# A nanobody against a HIRAN domain-containing protein

The target is a HIRAN domain-containing protein from Gammaproteobacteria.

Target sequence: MLLQESPLAGYQYHRAPGIWQFLQIGETLRLRREPANRYDRNAISVWFKNEHLGYVPRSENRTLAQMMDRGELLEGRIVRLLEDDNPWRRIRFSVFLST

Starting nanobody, numbered sequentially along the chain: QVQLVESGGGLVQPGGSLRLSCVDSRSLISNYPANWYRQAPGKERELVAALALDGITNYADSVKGRFTISRDNAKNTVYLQMRDLKPEDTAVYYCNLQNPFDDDDGPWGQGTQVTVSS

Predicted structure:
């Protein structure tokens, strides 16, 4: 079930720039809760395989974090890739409830 | 709103060097990732360099090997060392400190002009 679509936060601080050529629309992304994150207790990191790409935006993560904290299985999927000068606009992904 | 002041720009010949400075009066430099952006006339603002809190750096392809981002926490200052400058580096340069979970949508300061011309 589709829950939301979000831009990827923090693109320029993690591994996505180094692996850009391997990213494709439709690829599955893993979501990891980071409840001990010093900057945001609702933080959810976004991963392509073993590469940390960034985060679900802070403005959009509260409900997803609560779902994950009660044991719901969420996954992401790349829905847009743009070579944009603004890193916030480079990757968009959907979040789904897994079965 | 703007708490960051850029300086160090100027007119320089091709192949020259400049070091840009970005001073944070709020003393937040050590708490956030830092960025340098640039905007040439008629173009969108583009990311030039990013420095994560853990020291990871990322650069635009057009400046790799020529530009170095760094910070000095004791001086609350972020630097952009530019070497081997080219006419296409001509732009207004902006810094920011960014909450890594939020968009880099401003507000932006006045920036510092870099002009590379023979």
């Amino acid at each position: 079930m589709l829950l939301q679509e979000s831009p990827l936060a923090g693109y320029q601080y993690h591994r996505a720039p180094g692996i850009w050529q391997f990213l494709q629309i439709g690829e599955t992304l893993r979501l990891r809760r980071e409840p001990a994150n010093r900057y945001d207790r609702n933080a959810i990191s976004v991963w392509f395989k073993n590469e940390h790409l960034g985060y679900v935006p802070r403005s959009e993560n509260r409900t997803l974090a609560q779902m994950m904290d009660r044991g719901e299985l969420l996954e992401g999927r790349i829905v847009r890739l743009l070579e944009d000068d603004n890193p916030w606009r480079r990757i968009r992904f959907s979040v789904f409830l897994s079965t | 709103q703007v708490q960051l002041v850029e300086s160090g720009g100027g007119l320089v010949q091709p192949g020259g060097s400049l070091r840009l400075s970005c001073v944070d009066s709020r003393s937040l430099i050590s708490n956030y990732p830092a960025n340098w952006y640039r905007q040439a006339p008629g173009k969108e603002r583009e990311l030039v360099a990013a420095l994560a809190l853990d020291g990871i750096t990322n650069y635009a392809d057009s400046v790799k090997g020529r530009f170095t981002i760094s910070r000095d926490n004791a001086k609350n200052t972020v630097y952009l060392q530019m070497r081997d400058l080219k006419p296409e580096d001509t732009a207004v340069y902006y810094c920011n400190l960014q909450n890594p979970f939020d968009d880099d949508d401003g507000p932006w300061g006045q920036g510092t002009q870099v002009t590379v011309s023979s």

Every structure and every statement about binding here comes from computation, not from experiment.

## The surface around target Tyr13

The first candidate changes Pro100 in the binder's CDR3 to glutamate (Pro100Glu) and is predicted to bind more tightly than the starting design. Proline packs against target Tyr13 and makes a backbone hydrogen bond with target Gly10. Glutamate keeps both, reaches target Tyr55 and hydrogen-bonds to target His14. A long side chain with a polar tip seems to suit this mix of aromatic surface and hydrogen-bonding partner, even though binder Phe101 loses contact with target Asp40 and Ala43. This candidate becomes the reference, the design on which further changes are made and against which they are judged.

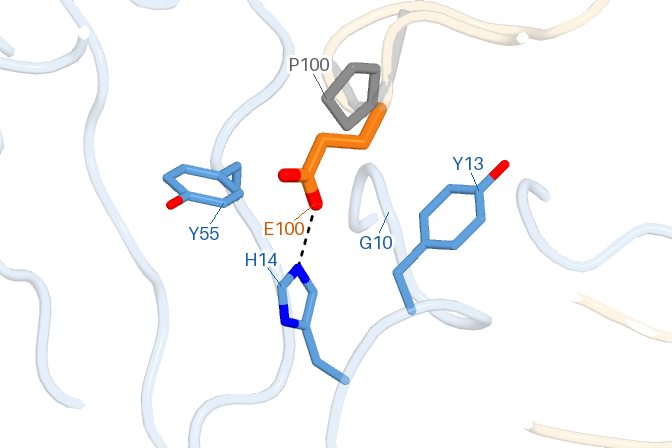
Pro100Glu beside target Gly10, Tyr13, His14 and Tyr55, with the old side chain gray, the new one orange and target residues blue. These views use one predicted model apiece and draw its polar contacts as dashes; the text follows the consensus of the predictions, so the two can differ.

Pro33Ile in CDR1, together with Asn99Tyr in CDR3, ranks far lower. In the reference, binder Pro33 rests on target Tyr13, while binder Asn99 only grazes target Arg58. The candidate yields no reliable model of the complex, so neither larger side chain can be singled out as the cause.

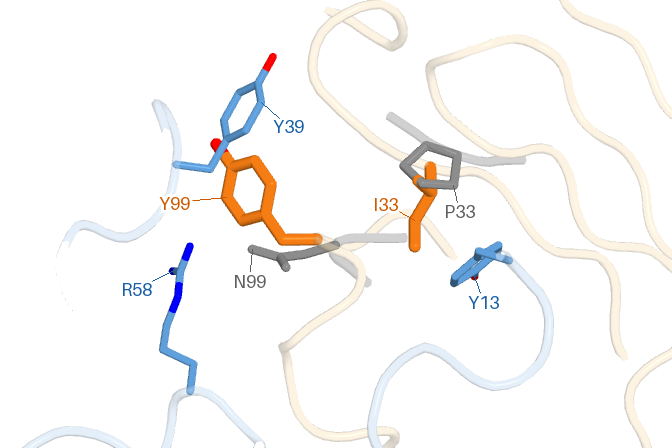
Pro33Ile and Asn99Tyr with target Tyr13, Tyr39 and Arg58.

With Pro33Tyr alone, computed binding drops sharply, and again the nanobody cannot be placed with confidence. Proline offers a compact, nonpolar face to target Tyr13 and restricts its own backbone. Tyrosine may be too bulky here or may let the loop change shape. The reference keeps Pro33.

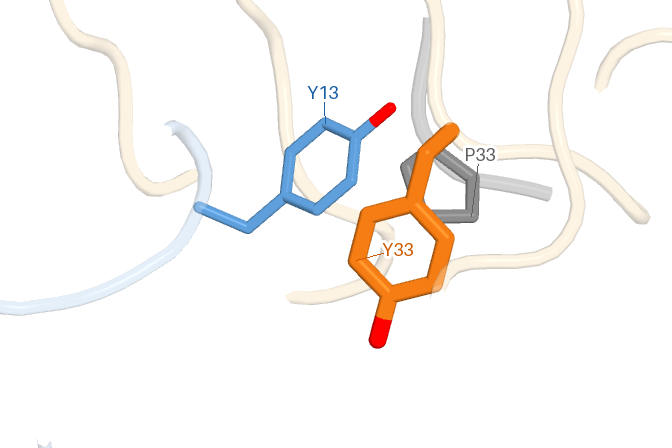
Pro33Tyr next to target Tyr13.

## The loops near target His14 and Tyr39

Combining Asn31Asp in CDR1 with Ile56Tyr in CDR2 is expected to help. Binder Ile56 hardly reaches target Tyr13, whereas tyrosine packs against target Tyr13 and His14 and hydrogen-bonds to target Arg15. Binder position 31 gives up a backbone hydrogen bond to target Tyr39, and the aspartate lies only loosely against target Arg38 and Tyr39. Either the added packing or a negative charge near the arginine could account for the gain. Both changes enter the reference.

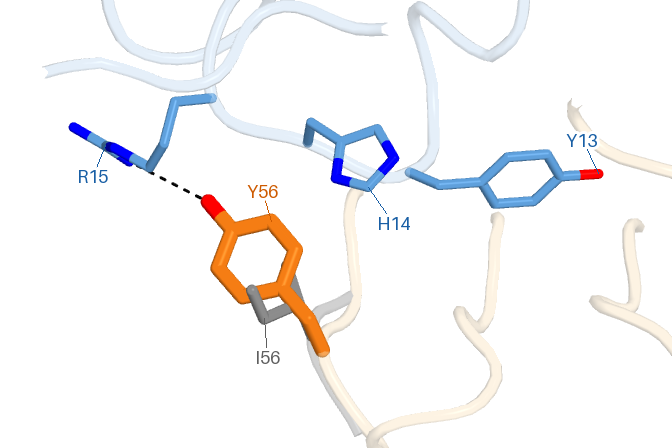
Ile56Tyr with target Tyr13, His14 and Arg15.

The pair Ala34Tyr and Glu100Ser is far inferior by the score and gives no dependable binding geometry. Binder Ala34, in CDR1, has little contact with target Tyr13, and a tyrosine may not fit in its place. Serine is probably too short to reproduce the glutamate's bond to target His14. The two effects cannot be separated, and both changes are dropped.

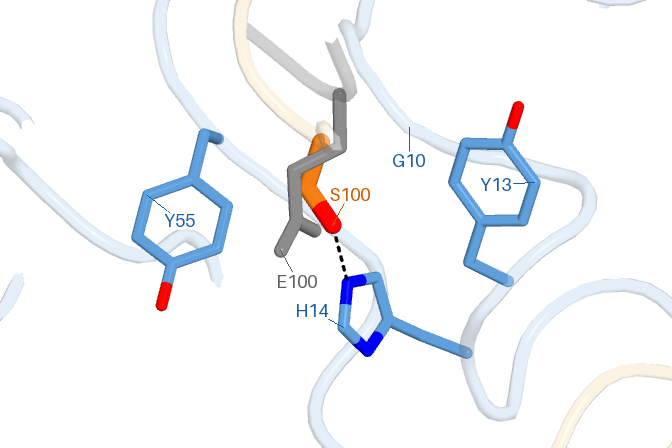
Glu100Ser with target Gly10, Tyr13, His14 and Tyr55.

A candidate carrying Ala52Gly in CDR2 and Glu100Tyr is predicted to bind much more weakly. Glycine lacks the methyl group that binder Ala52 sets against target Tyr13. Binder Tyr100 keeps the backbone bond to target Gly10 and packs on target Tyr13, His14 and Tyr55, but makes no hydrogen bond to the histidine. Either loss may matter. New contacts elsewhere, including a salt bridge from binder Asp31 to target Arg38, do not compensate.

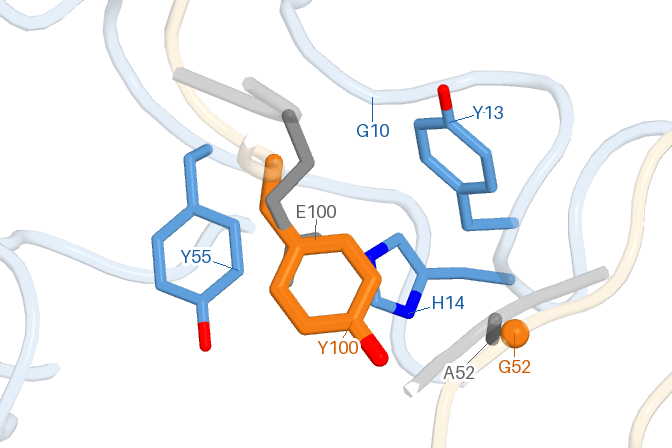
Ala52Gly and Glu100Tyr with target Gly10, Tyr13, His14 and Tyr55.

## Target Trp88 and Pro17

Computed binding goes up with Asp103Val in CDR3. The aspartate packs only against target Trp88, while valine also meets target Pro7, Ala9 and Pro57. These neighbors form a nonpolar patch, which likely favors a hydrocarbon side chain over a carboxylate that is costly to remove from water. Binder Tyr37 and Gln98 also come into contact with target Trp88. Val103 is carried forward.

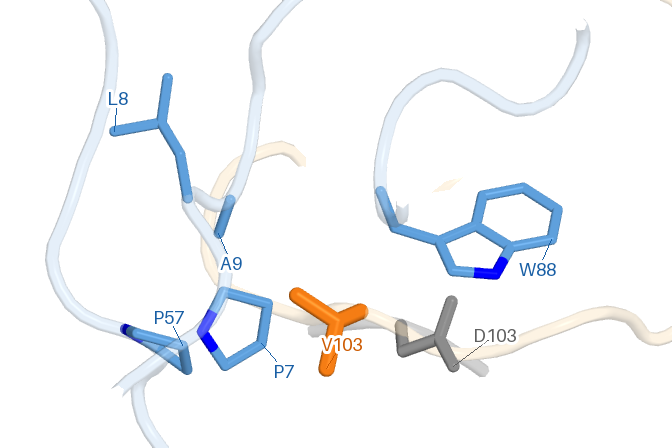
Asp103Val among target Pro7, Leu8, Ala9, Pro57 and Trp88.

Asn58Leu in CDR2, paired with Asn99Val, ranks far below the reference, and no trustworthy complex emerges. Binder Asn58 packs against target Pro17 and hydrogen-bonds to the backbone of target Gln12 and His14, bonds that a leucine side chain cannot make. That is a plausible cause, but the valine, replacing a residue at the fringe of target Arg58, may also contribute.

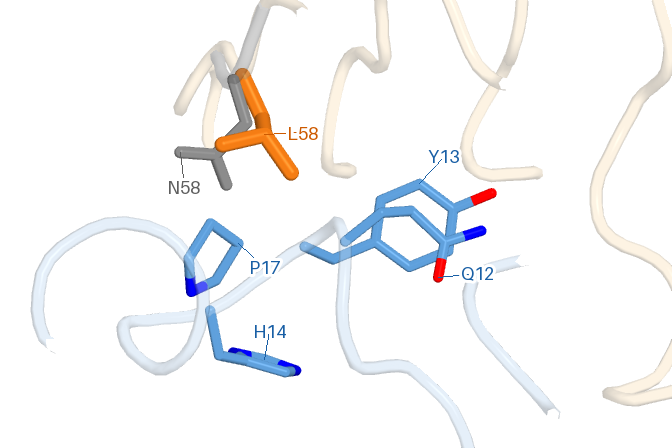
Asn58Leu, laid onto the earlier design's pose, with target Gln12, Tyr13, His14 and Pro17.

## The side facing target Tyr39

Leu53Ile in CDR2 leaves predicted binding about the same. The two side chains are similar in size and hydrophobicity, and both lie against target Tyr39, so the position of the branch appears unimportant. The reference retains leucine.

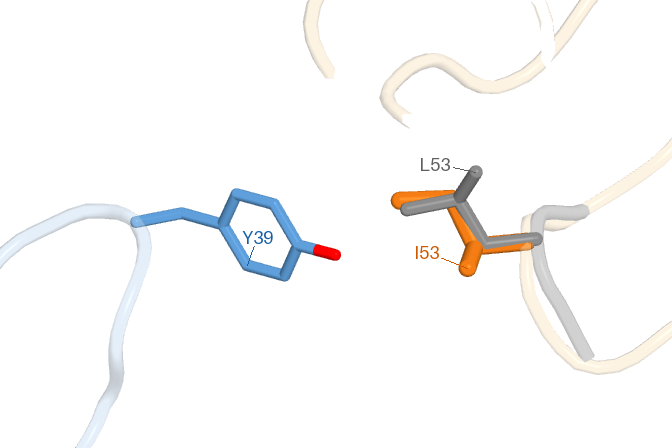
Leu53Ile against target Tyr39.

Phe101Trp in CDR3 is expected to hurt. Phenylalanine packs against target Asn37, Tyr39 and Tyr55 and makes a backbone hydrogen bond with target Arg58. Tryptophan preserves all of this and adds packing on the arginine, so the contacts do not explain the decline. The larger ring may simply fit less comfortably, and Phe101 stays.

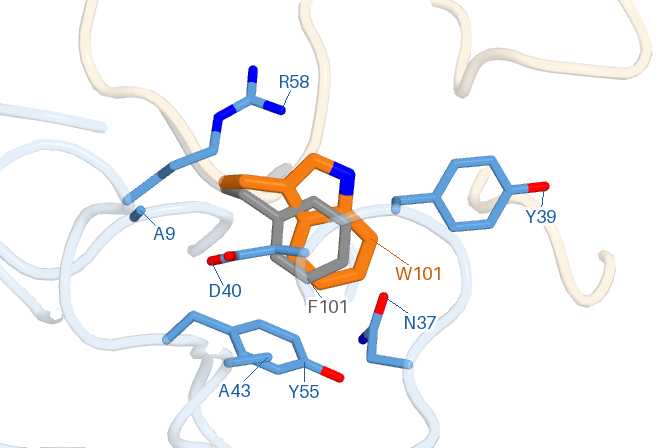
Phe101Trp with target Ala9, Asn37, Tyr39, Asp40, Ala43, Tyr55 and Arg58.

## Target Gln12 and Arg58

With Ala50Ile in CDR2, predicted binding becomes much weaker. Isoleucine touches target Gln12 and Tyr13 just as alanine does, but other contacts disappear. Binder Asn35 no longer packs on target Tyr13, binder Tyr37 leaves target Pro87, and binder Leu47 loses its backbone hydrogen bond with target Asp85. The extra bulk probably wedges the surfaces apart, so a local change disturbs the framework's contacts as well.

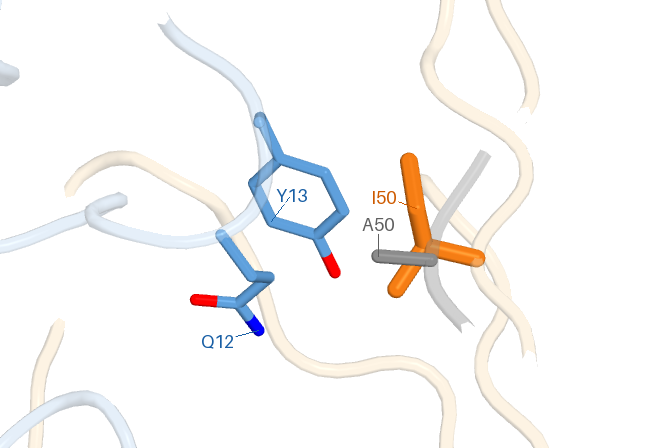
Ala50Ile beside target Gln12 and Tyr13.

The CDR3 changes Asn99Ser and Asp105Pro together are superior by the score. Serine hydrogen-bonds to target Arg58, which the asparagine only brushes. Proline packs on target Trp88 as the aspartate does, but it is uncharged and may stiffen the loop. Binder Arg45 gains a backbone hydrogen bond to target Asn86, and binder Phe101 regains target Asp40. Meanwhile, binder Tyr56 loses its bond to target Arg15, and binder Gln98 leaves target Trp88. Neither change can be credited alone, and both join the reference.

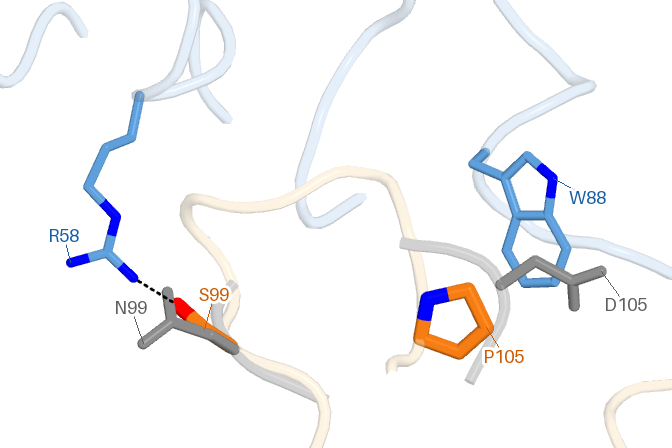
Asn99Ser and Asp105Pro with target Arg58 and Trp88.

Asp102Glu in CDR3 ranks level with the reference and is not adopted. Both acids form a salt bridge with target Arg58. The longer one no longer packs against that arginine, and binder Val103 loses contact with target Trp88, at no evident cost. Either length seems able to supply the charge pairing.

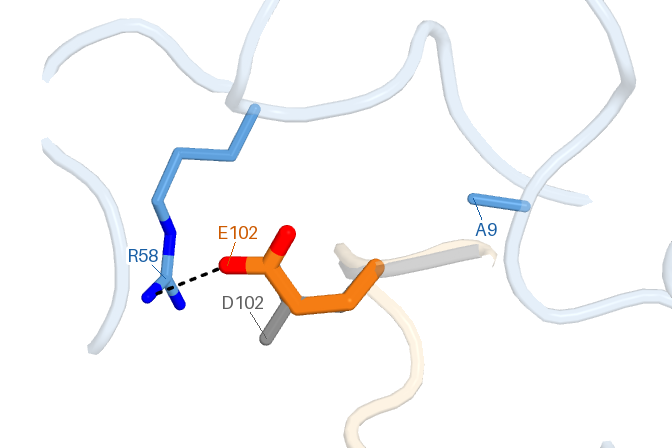
Asp102Glu with target Ala9 and Arg58.

## The neighborhood of target Tyr13 and His14

Computed binding barely moves with Leu51Phe in CDR2. Neither side chain makes more than marginal contact with target Tyr13, so the ring has little to add. Binder Tyr56 recovers its hydrogen bond to target Arg15 without apparent benefit, and Leu51 remains.

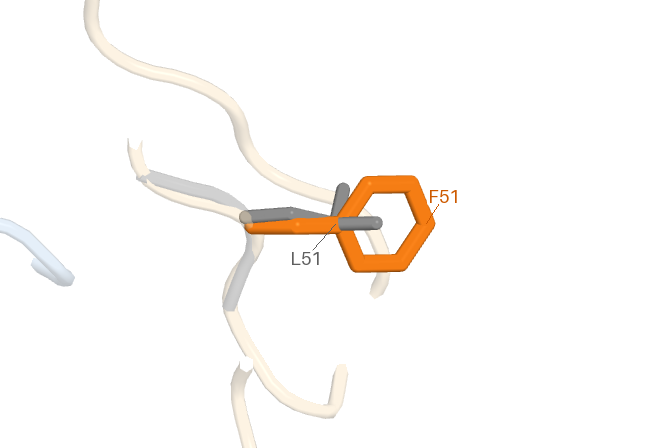
Leu51Phe, with no target residue close enough to be drawn.

Glu100Val is predicted to bind more weakly. Valine keeps the backbone bond to target Gly10 and packs against target Tyr13, His14 and Tyr55, but its side chain cannot hydrogen-bond to the histidine. Binder Phe101 also trades contact with target Asn37 for target Ala43. This single change supports the inference that glutamate's polar tip contributes something that packing alone does not.

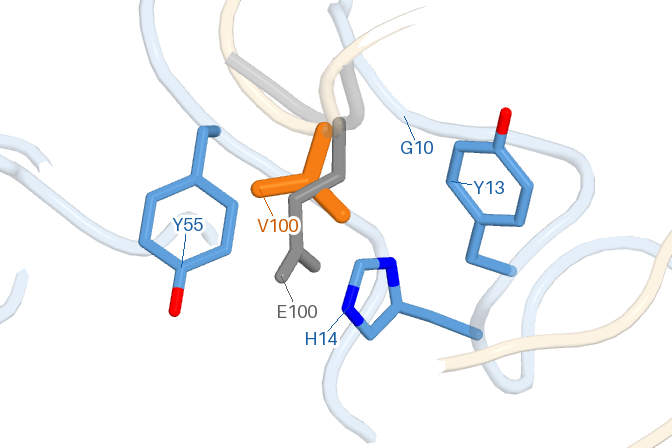
Glu100Val with target Gly10, Tyr13, His14 and Tyr55.

Restoring the starting residue with Tyr56Ile makes little difference to the ranking. Tyrosine packs on target Tyr13 and His14 and hydrogen-bonds to the histidine's backbone, whereas isoleucine holds no stable contact. The tyrosine stays, but its contacts appear dispensable in this design. This cautions against crediting it for the earlier gain made together with Asn31Asp.

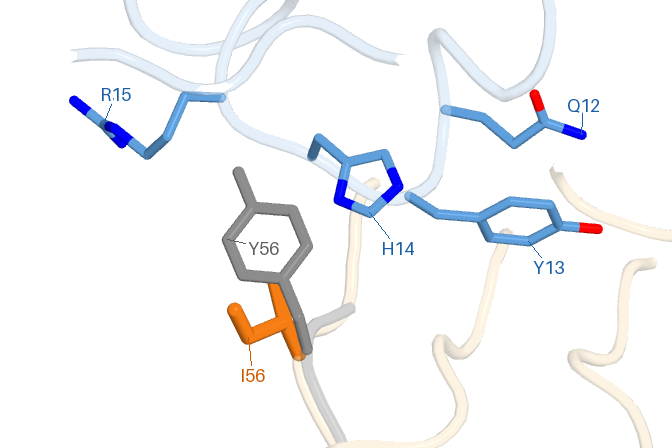
Tyr56Ile with target Gln12, Tyr13, His14 and Arg15.

For Pro33Met combined with Glu100Leu, computed binding goes down steeply. Methionine still lies against target Tyr13 but lacks proline's backbone constraint. Leucine packs on target Tyr13, His14 and Tyr55, yet both the hydrogen bond to the histidine and the backbone bond to target Gly10 are gone. Either change could be responsible, and neither is kept.

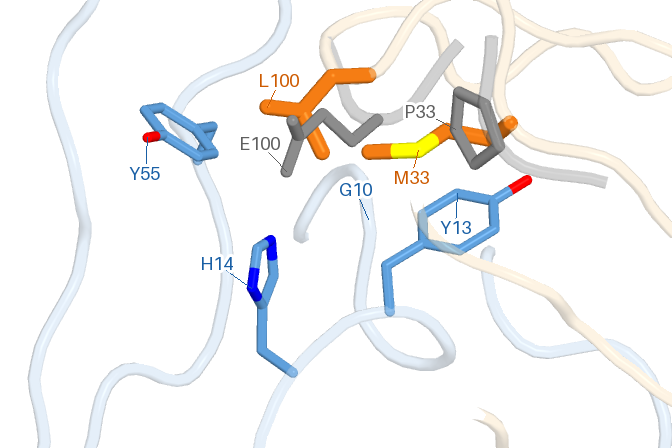
Pro33Met and Glu100Leu with target Gly10, Tyr13, His14 and Tyr55.

## The whole interface

The best design carries Asn31Asp, Ile56Tyr, Asn99Ser, Pro100Glu, Asp103Val and Asp105Pro. It ranks far higher than the starting nanobody, and its interface is predicted with confidence.

Final sequence: QVQLVESGGGLVQPGGSLRLSCVDSRSLISDYPANWYRQAPGKERELVAALALDGYTNYADSVKGRFTISRDNAKNTVYLQMRDLKPEDTAVYYCNLQSEFDVDPGPWGQGTQVTVSS

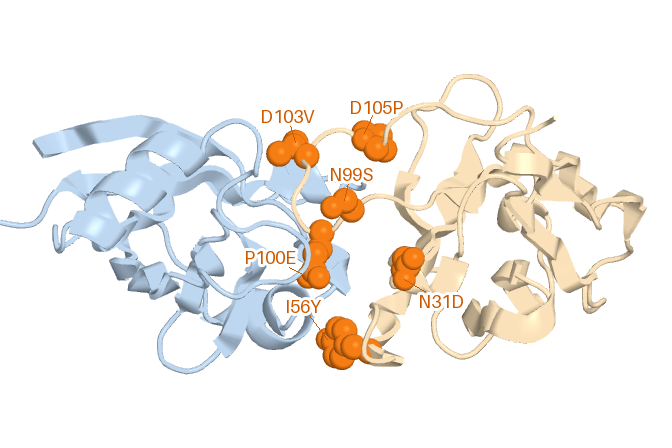
The final complex, with the target pale blue, the binder pale orange and side chains that differ from the start shown as orange spheres.

The predictions favor compact binder residues around target Gln12 and Tyr13. Pro33, Ala50 and Ala52 pack here, while Asn35 and Gln98 supply hydrogen bonds. Nearby, binder Asn58 rests on target Pro17, and framework residues Tyr37, Glu44, Arg45 and Leu47 engage the target stretch from Asp85 to Arg89.

In the binder's CDR3, they favor glutamate at 100 to reach target His14, phenylalanine at 101 against target Tyr39 and Tyr55, and either acid at 102 to pair with target Arg58. Valine at 103 suits the nonpolar patch beside target Trp88. Ser99 and Pro105 are supported only as a pair, as are Asp31, which ends up salt-bridged to target Arg38, and Tyr56. Binder positions 51, 53 and 56 tolerate the alternatives tried singly.

The predictions argue against added bulk at binder positions 33, 50 and 101, and against trading Glu100 for a side chain that only packs. On this target, they reward a close fit and matched chemistry more than a larger side chain.